# Reading a nanobody interface, edit by edit

The target is a plasmid stabilization protein from Pseudomonadota, possibly just one domain of it. The site spans two helical stretches and a neighbouring strand.

Target sequence: MKLSYEFNPIAEIELEQAVEYYESLLPGKGQELLDVAEEAIDFICTHPEASECRRGNIRSKVLLPAHRWHYTIHYRIKGEMILILAFAHQKQQPYYWLSRQ

Starting nanobody: QVQLVESGGGLVQAGGTLKLSCAASGSISNLYSMAWYRQAPGKQRELVASIQSNGYEYYADSVKGRFTISKDNAENTLYLRMNSLKPEDTAVYYCKATERPNGKLRFYWGQGTQVTVSS

Nothing here is measured: structures and binding effects all come from computation. Numbering is sequential along each chain, not by antibody convention. Edited residues belong to the binder, and their contact partners to the target. Each design is built from, and compared with, the best so far: the working design.

## Across the binding loops

Problem: Tyr56 and Tyr58 rest on target Pro9 and Ile13, Arg100 hydrogen-bonds to Tyr5's backbone, and Leu105 meets Phe7, Leu34 and Glu38. What does Y56R+Y58R+R100N+L105M do?

Solution: Computed binding goes down, with no reliable pose. The arginines may suit their nonpolar partners poorly.

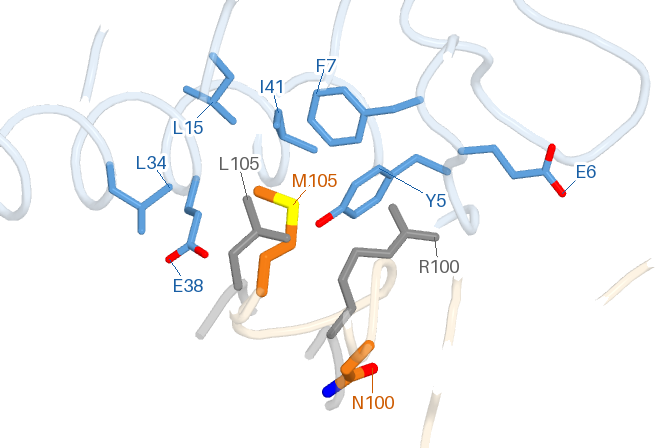
L105M and R100N near target Tyr5, Phe7 and Leu34, with old side chains gray, new ones orange and target residues blue. Here and below, any dashes link polar atoms that lie close in one sampled model; only those that persist from model to model count as bonds in the text.

Problem: Tyr32 and Leu105 contact target Phe7, Lys96 forms a salt bridge with Glu16, and Lys104 grazes Glu38. How does Y32R+K96Q+K104Y+L105M fare?

Solution: It is predicted to bind more weakly, and its placement is uncertain. Neutralizing Lys96 may contribute.

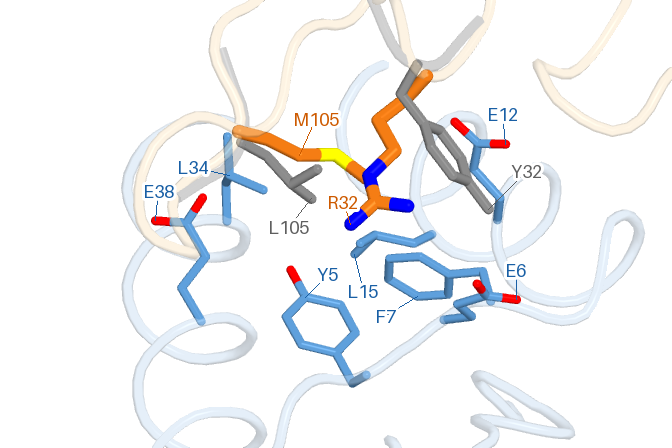
L105M and Y32R overlaid on the earlier pose, near target Phe7 and Glu12.

Problem: Ser33 and Lys96 engage target Glu12 and Glu16, while Tyr56 and Tyr58 cover Pro9 and Ile13. What follows from S33I+Y56I+Y58N+K96M?

Solution: Predicted binding weakens, and no clear pose emerges. Isoleucine and methionine cannot hydrogen-bond to carboxylates through their side chains, a plausible cost.

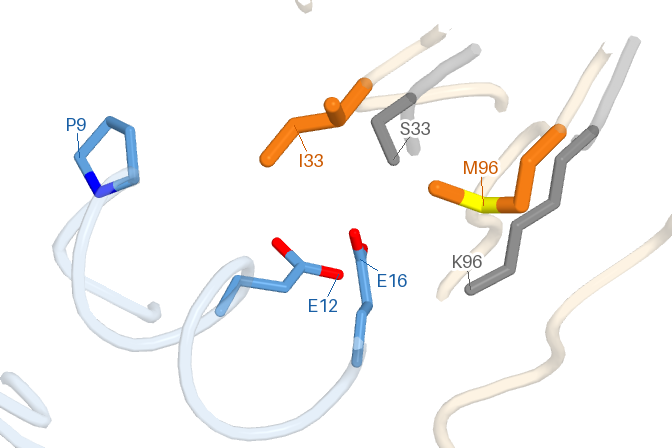
S33I and K96M beside target Pro9, Glu12 and Glu16.

Problem: Lys104 brushes target Glu38; Leu105 lies against Phe7 and Leu34, its backbone bonded to Glu38. What about K104R+L105I?

Solution: This design is predicted to bind more tightly and becomes the working design. Ile105 keeps those contacts and also packs against Glu38, which Arg104 only skims. Isoleucine's branching may fit better, though neither edit is tested alone.

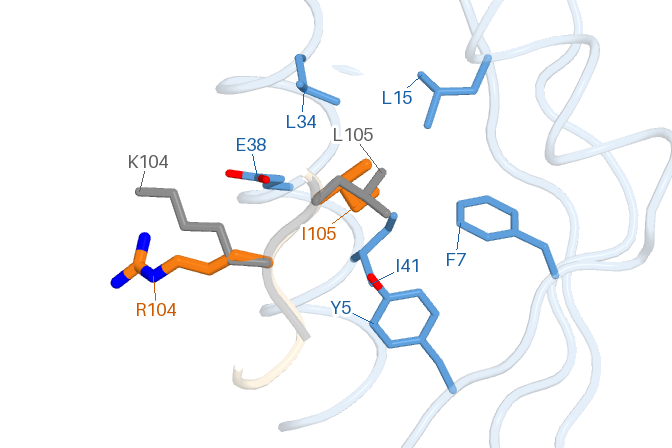
L105I and K104R near target Phe7, Leu34 and Glu38.

## Around target Phe7 and the glutamates

Problem: Tyr32 contacts target Phe7, Gln52 bonds to Glu12, Lys96 pairs with Glu16, and Phe107 covers Glu16, Val19 and Leu34. What does Y32L+Q52M+K96R+F107M do?

Solution: Computed binding falls sharply, without a trustworthy pose. Losing two aromatic rings and Gln52's amide may matter.

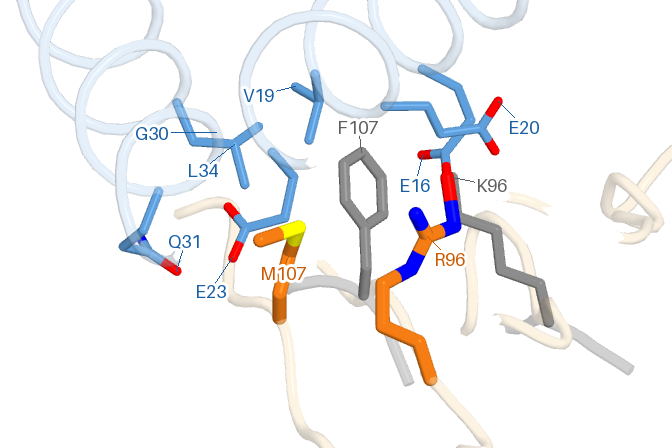
F107M and K96R near target Glu16, Val19 and Leu34.

Problem: Lys96 and Thr98 both engage target Glu16. How does K96Y+T98R compare?

Solution: It is predicted to bind much more weakly, with no settled placement. A positive charge remains, but perhaps misplaced or crowded.

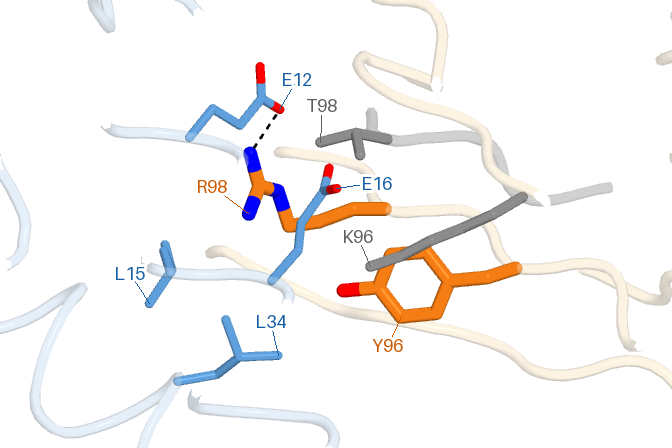
T98R and K96Y beside target Glu12 and Glu16.

Problem: Tyr32 hydrogen-bonds to target Phe7's backbone, and Ile105 packs against the same residue. What happens with Y32F+I105L?

Solution: Computed binding drops steeply, and the pose is unresolved. The edits remove a hydroxyl and restore the starting leucine; the contacts do not explain so large a loss.

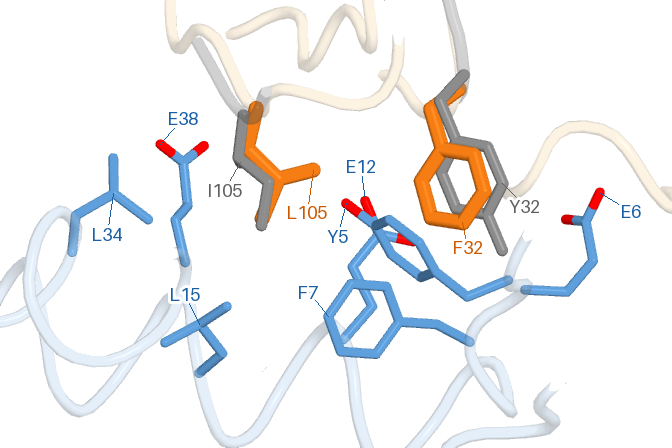
I105L and Y32F around target Phe7.

Problem: Tyr32 and Ile105 flank target Phe7, Lys96 pairs with Glu16, and Ser50 has no steady partner. What of Y32L+S50L+K96N+I105E?

Solution: Predicted binding is far weaker, with no dependable pose. Glu105 would put negative charge beside nonpolar residues and acidic Glu38, probably a poor match.

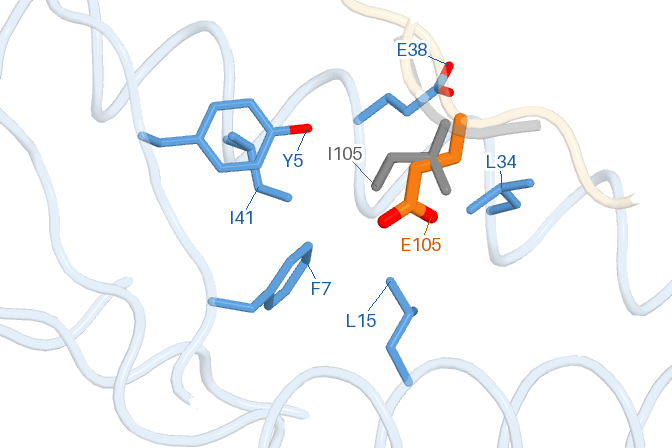
I105E overlaid on the earlier pose, near target Phe7, Leu34 and Glu38.

Problem: Ser33 and Gln52 hydrogen-bond to target Glu12, Arg100 holds Tyr5, and Arg104 skims Glu38. How does S33T+Q52I+R100D+R104A fare?

Solution: Computed binding goes down a long way, leaving placement unclear. Trading two positive charges for a negative one probably disfavors this acidic surface.

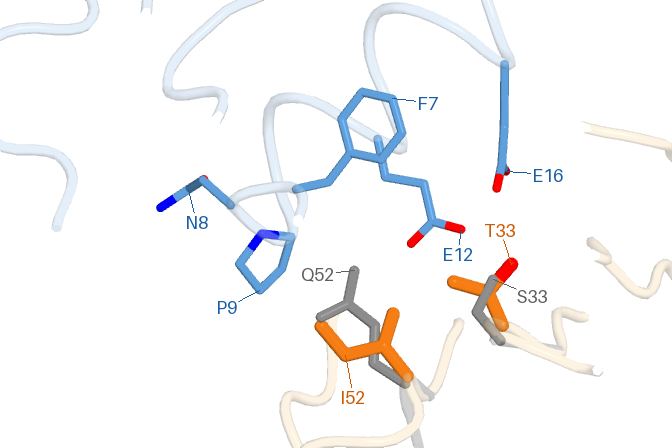
Q52I and S33T overlaid on the earlier pose, near target Pro9 and Glu12.

Problem: Ser33 bonds to target Glu12, and Arg100 to Tyr5's backbone. What does S33L+R100K do?

Solution: The design is predicted to bind far more weakly and finds no convincing pose. Leucine may crowd Glu12 without replacing serine's bond.

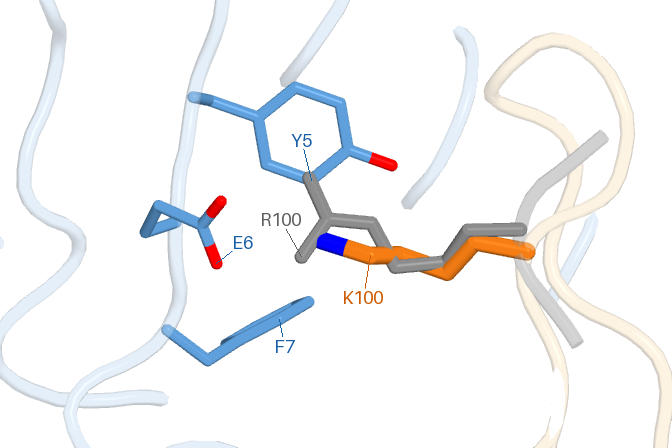
R100K beside target Tyr5, Glu6 and Phe7.

## The CDR1 and CDR2 face

Problem: Tyr32 contacts target Phe7, Ser33 and Gln52 bond to Glu12, and Ser50 lacks a steady partner. What comes of Y32A+S33K+S50L+Q52W?

Solution: Computed binding goes down. Lys33 forms a salt bridge with Glu12, but Trp52 keeps only the packing on Pro9, and Ala32 and Leu50 make no lasting contact. The bridge apparently cannot offset the losses.

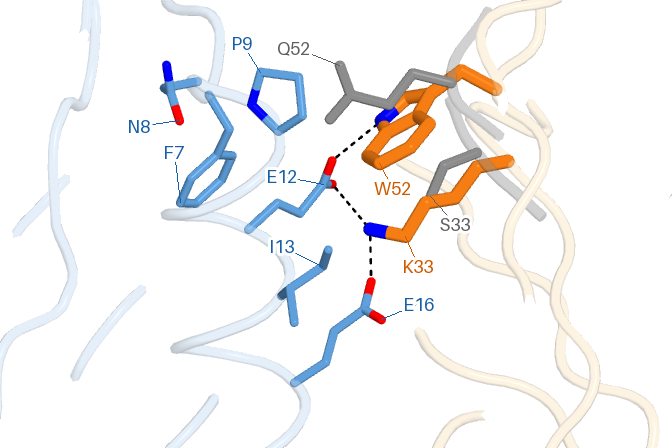
Q52W and S33K near target Pro9 and Glu12.

Problem: Tyr32 packs against target Phe7 and Glu12 and bonds to Phe7's backbone; Met34, Ser53 and Glu57 have no steady partners. What about Y32M+M34L+S53A+E57I?

Solution: It is predicted to bind much more tightly and becomes the working design. Met32 keeps the packing without the bond, and the other three stay out of contact. Hydrogen bonds from Gln52 to target Glu12 and Gly103 to target Tyr5 also disappear. The contacts leave the gain unexplained; methionine's flexibility or removing Glu57's negative charge might help.

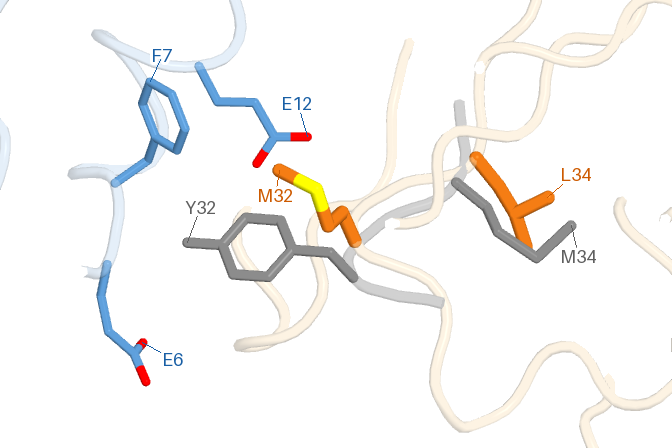
Y32M and M34L, with target Glu6, Phe7 and Glu12.

Problem: Ser33 now bonds to target Glu12 and Glu16, Ser50 grazes Ile13, Tyr56 covers Pro9 and Ile10, and Lys96 pairs with Glu16. What does S33L+S50K+Y56G+K96Y do?

Solution: Predicted binding plunges, with no reliable placement. Removing both polar anchors and ring packing is a likely cause.

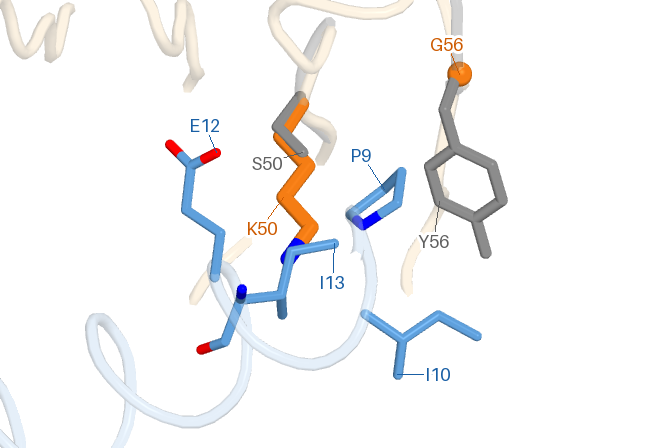
Y56G and S50K overlaid on the earlier pose, near target Pro9, Ile10 and Ile13.

Problem: Tyr56 rests on target Pro9 and Ile10, and Thr98 bonds to Glu16. How does Y56A+T98F compare?

Solution: Computed binding falls heavily, and the pose is doubtful. Alanine offers less cover, while phenylalanine may crowd the glutamates.

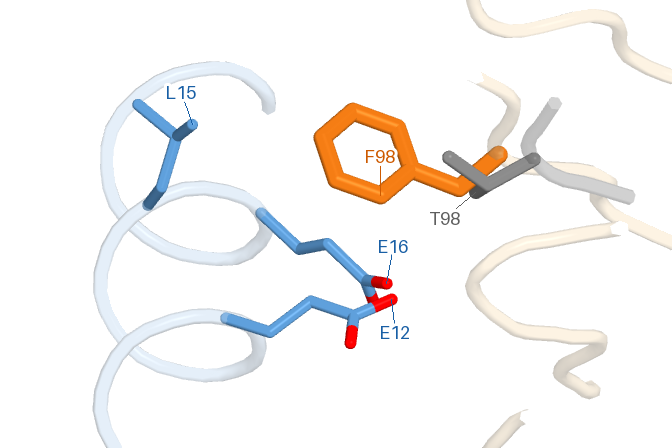
T98F near target Glu12, Leu15 and Glu16.

## CDR3 and the target strand

Problem: Tyr56 covers target Pro9, Arg100 bonds to Tyr5, Gly103 brushes Tyr5 and Glu38, and Ile105 meets Phe7 and Leu34. What follows from Y56P+R100K+G103R+I105L?

Solution: Much weaker binding is predicted, with no clear pose. Adding proline and removing glycine may distort the loops.

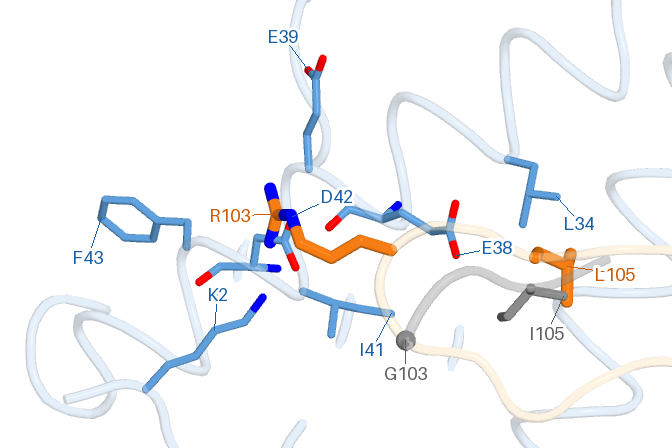
I105L and G103R overlaid on the earlier pose, near target Leu34, Glu38 and Asp42.

Problem: Met32 packs against target Phe7 and Glu12, Ser33 and Thr98 bond to the glutamates, and Arg100 holds Tyr5. What does M32Y+S33T+T98R+R100N do?

Solution: Computed binding goes down sharply. Arg98 forms a salt bridge with Glu12 and contacts Phe7, but Tyr32 moves to Glu6, Thr33 loses serine's bonds, and Asn100 has no steady partner. Bulky Arg98 may displace its neighbours.

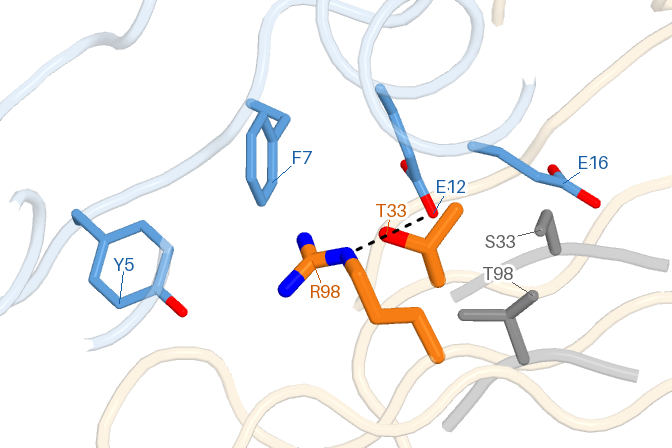
T98R and S33T near target Phe7, Glu12 and Glu16.

Problem: Met32 and Ile105 both pack against target Phe7. How does M32H+I105Y fare?

Solution: It is predicted to bind more weakly. Both new residues leave Phe7 and hydrogen-bond to Glu12. Binder Lys96 and Arg100 gain salt bridges, while Ser33 loses its bonds. The new polar contacts seemingly cannot replace the Phe7 packing.

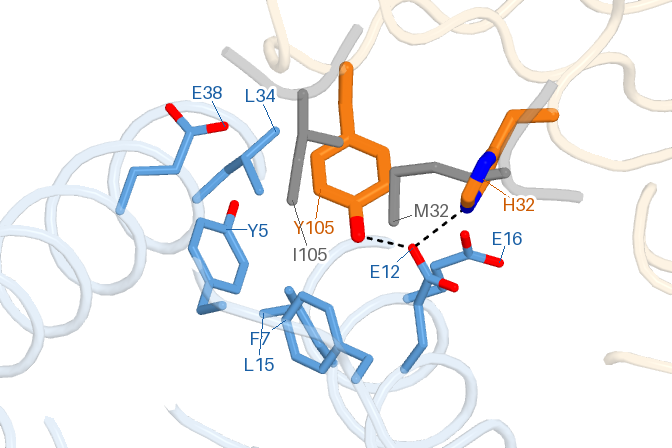
I105Y and M32H around target Phe7, Glu12 and Leu34.

Problem: Asn54 grazes target Pro9, Thr98 bonds to Glu16, Glu99 lacks a steady partner, and Arg100 holds Tyr5. What happens with N54S+T98G+E99S+R100N?

Solution: Computed binding goes up, making this the working design. The pose shifts: Ser54 hydrogen-bonds to Glu6, Asn100 bonds to Tyr5, Gly98 just brushes Glu12, and Ser99 stays out of contact. Binder Met32 trades Glu12 for Tyr5, Ser33 releases Glu16, and framework Tyr37 and Leu47 reach target Ile13. Smaller side chains and one fewer acid may allow this fit. R100N also appears in weaker designs, so context probably matters.

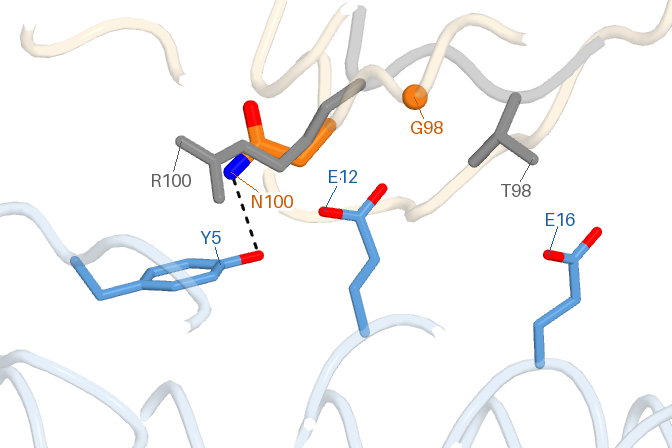
R100N and T98G near target Tyr5, Glu12 and Glu16.

## What this target wants

That last design is the best overall, confidently posed and predicted to bind far more tightly than the start. It carries Y32M+M34L+S53A+N54S+E57I+T98G+E99S+R100N+K104R+L105I.

Final sequence: QVQLVESGGGLVQAGGTLKLSCAASGSISNLMSLAWYRQAPGKQRELVASIQASGYIYYADSVKGRFTISKDNAENTLYLRMNSLKPEDTAVYYCKAGSNPNGRIRFYWGQGTQVTVSS

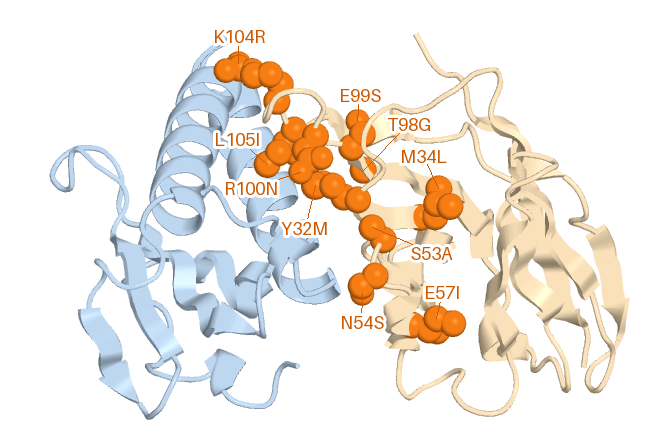
The final complex, target pale blue and binder pale orange, with side chains that differ from the start as orange spheres.

The predictions favor nonpolar packing on target Phe7 from binder Met32 and Ile105, the latter also reaching Leu34. Binder Tyr56 and Tyr58 provide aromatic cover over target Pro9 and Ile10.

The target's acids favor well-placed polar partners: Ser33 and Gln52 for Glu12, Lys96 for Glu12 and Glu16, Ser54 for Glu6, and Arg104 for Asp35 and Glu38. Binder Phe107 packs against target Glu12 and Glu16, and Asn100 bonds to target Tyr5.

Since edits always come in groups, individual preferences remain inferences. The predictions disfavor replacing binder Ser33, Tyr56 or Lys96, placing bulk at 98, or putting an acid at 100 or 105. They also argue against gaining a salt bridge at the expense of packing on target Phe7.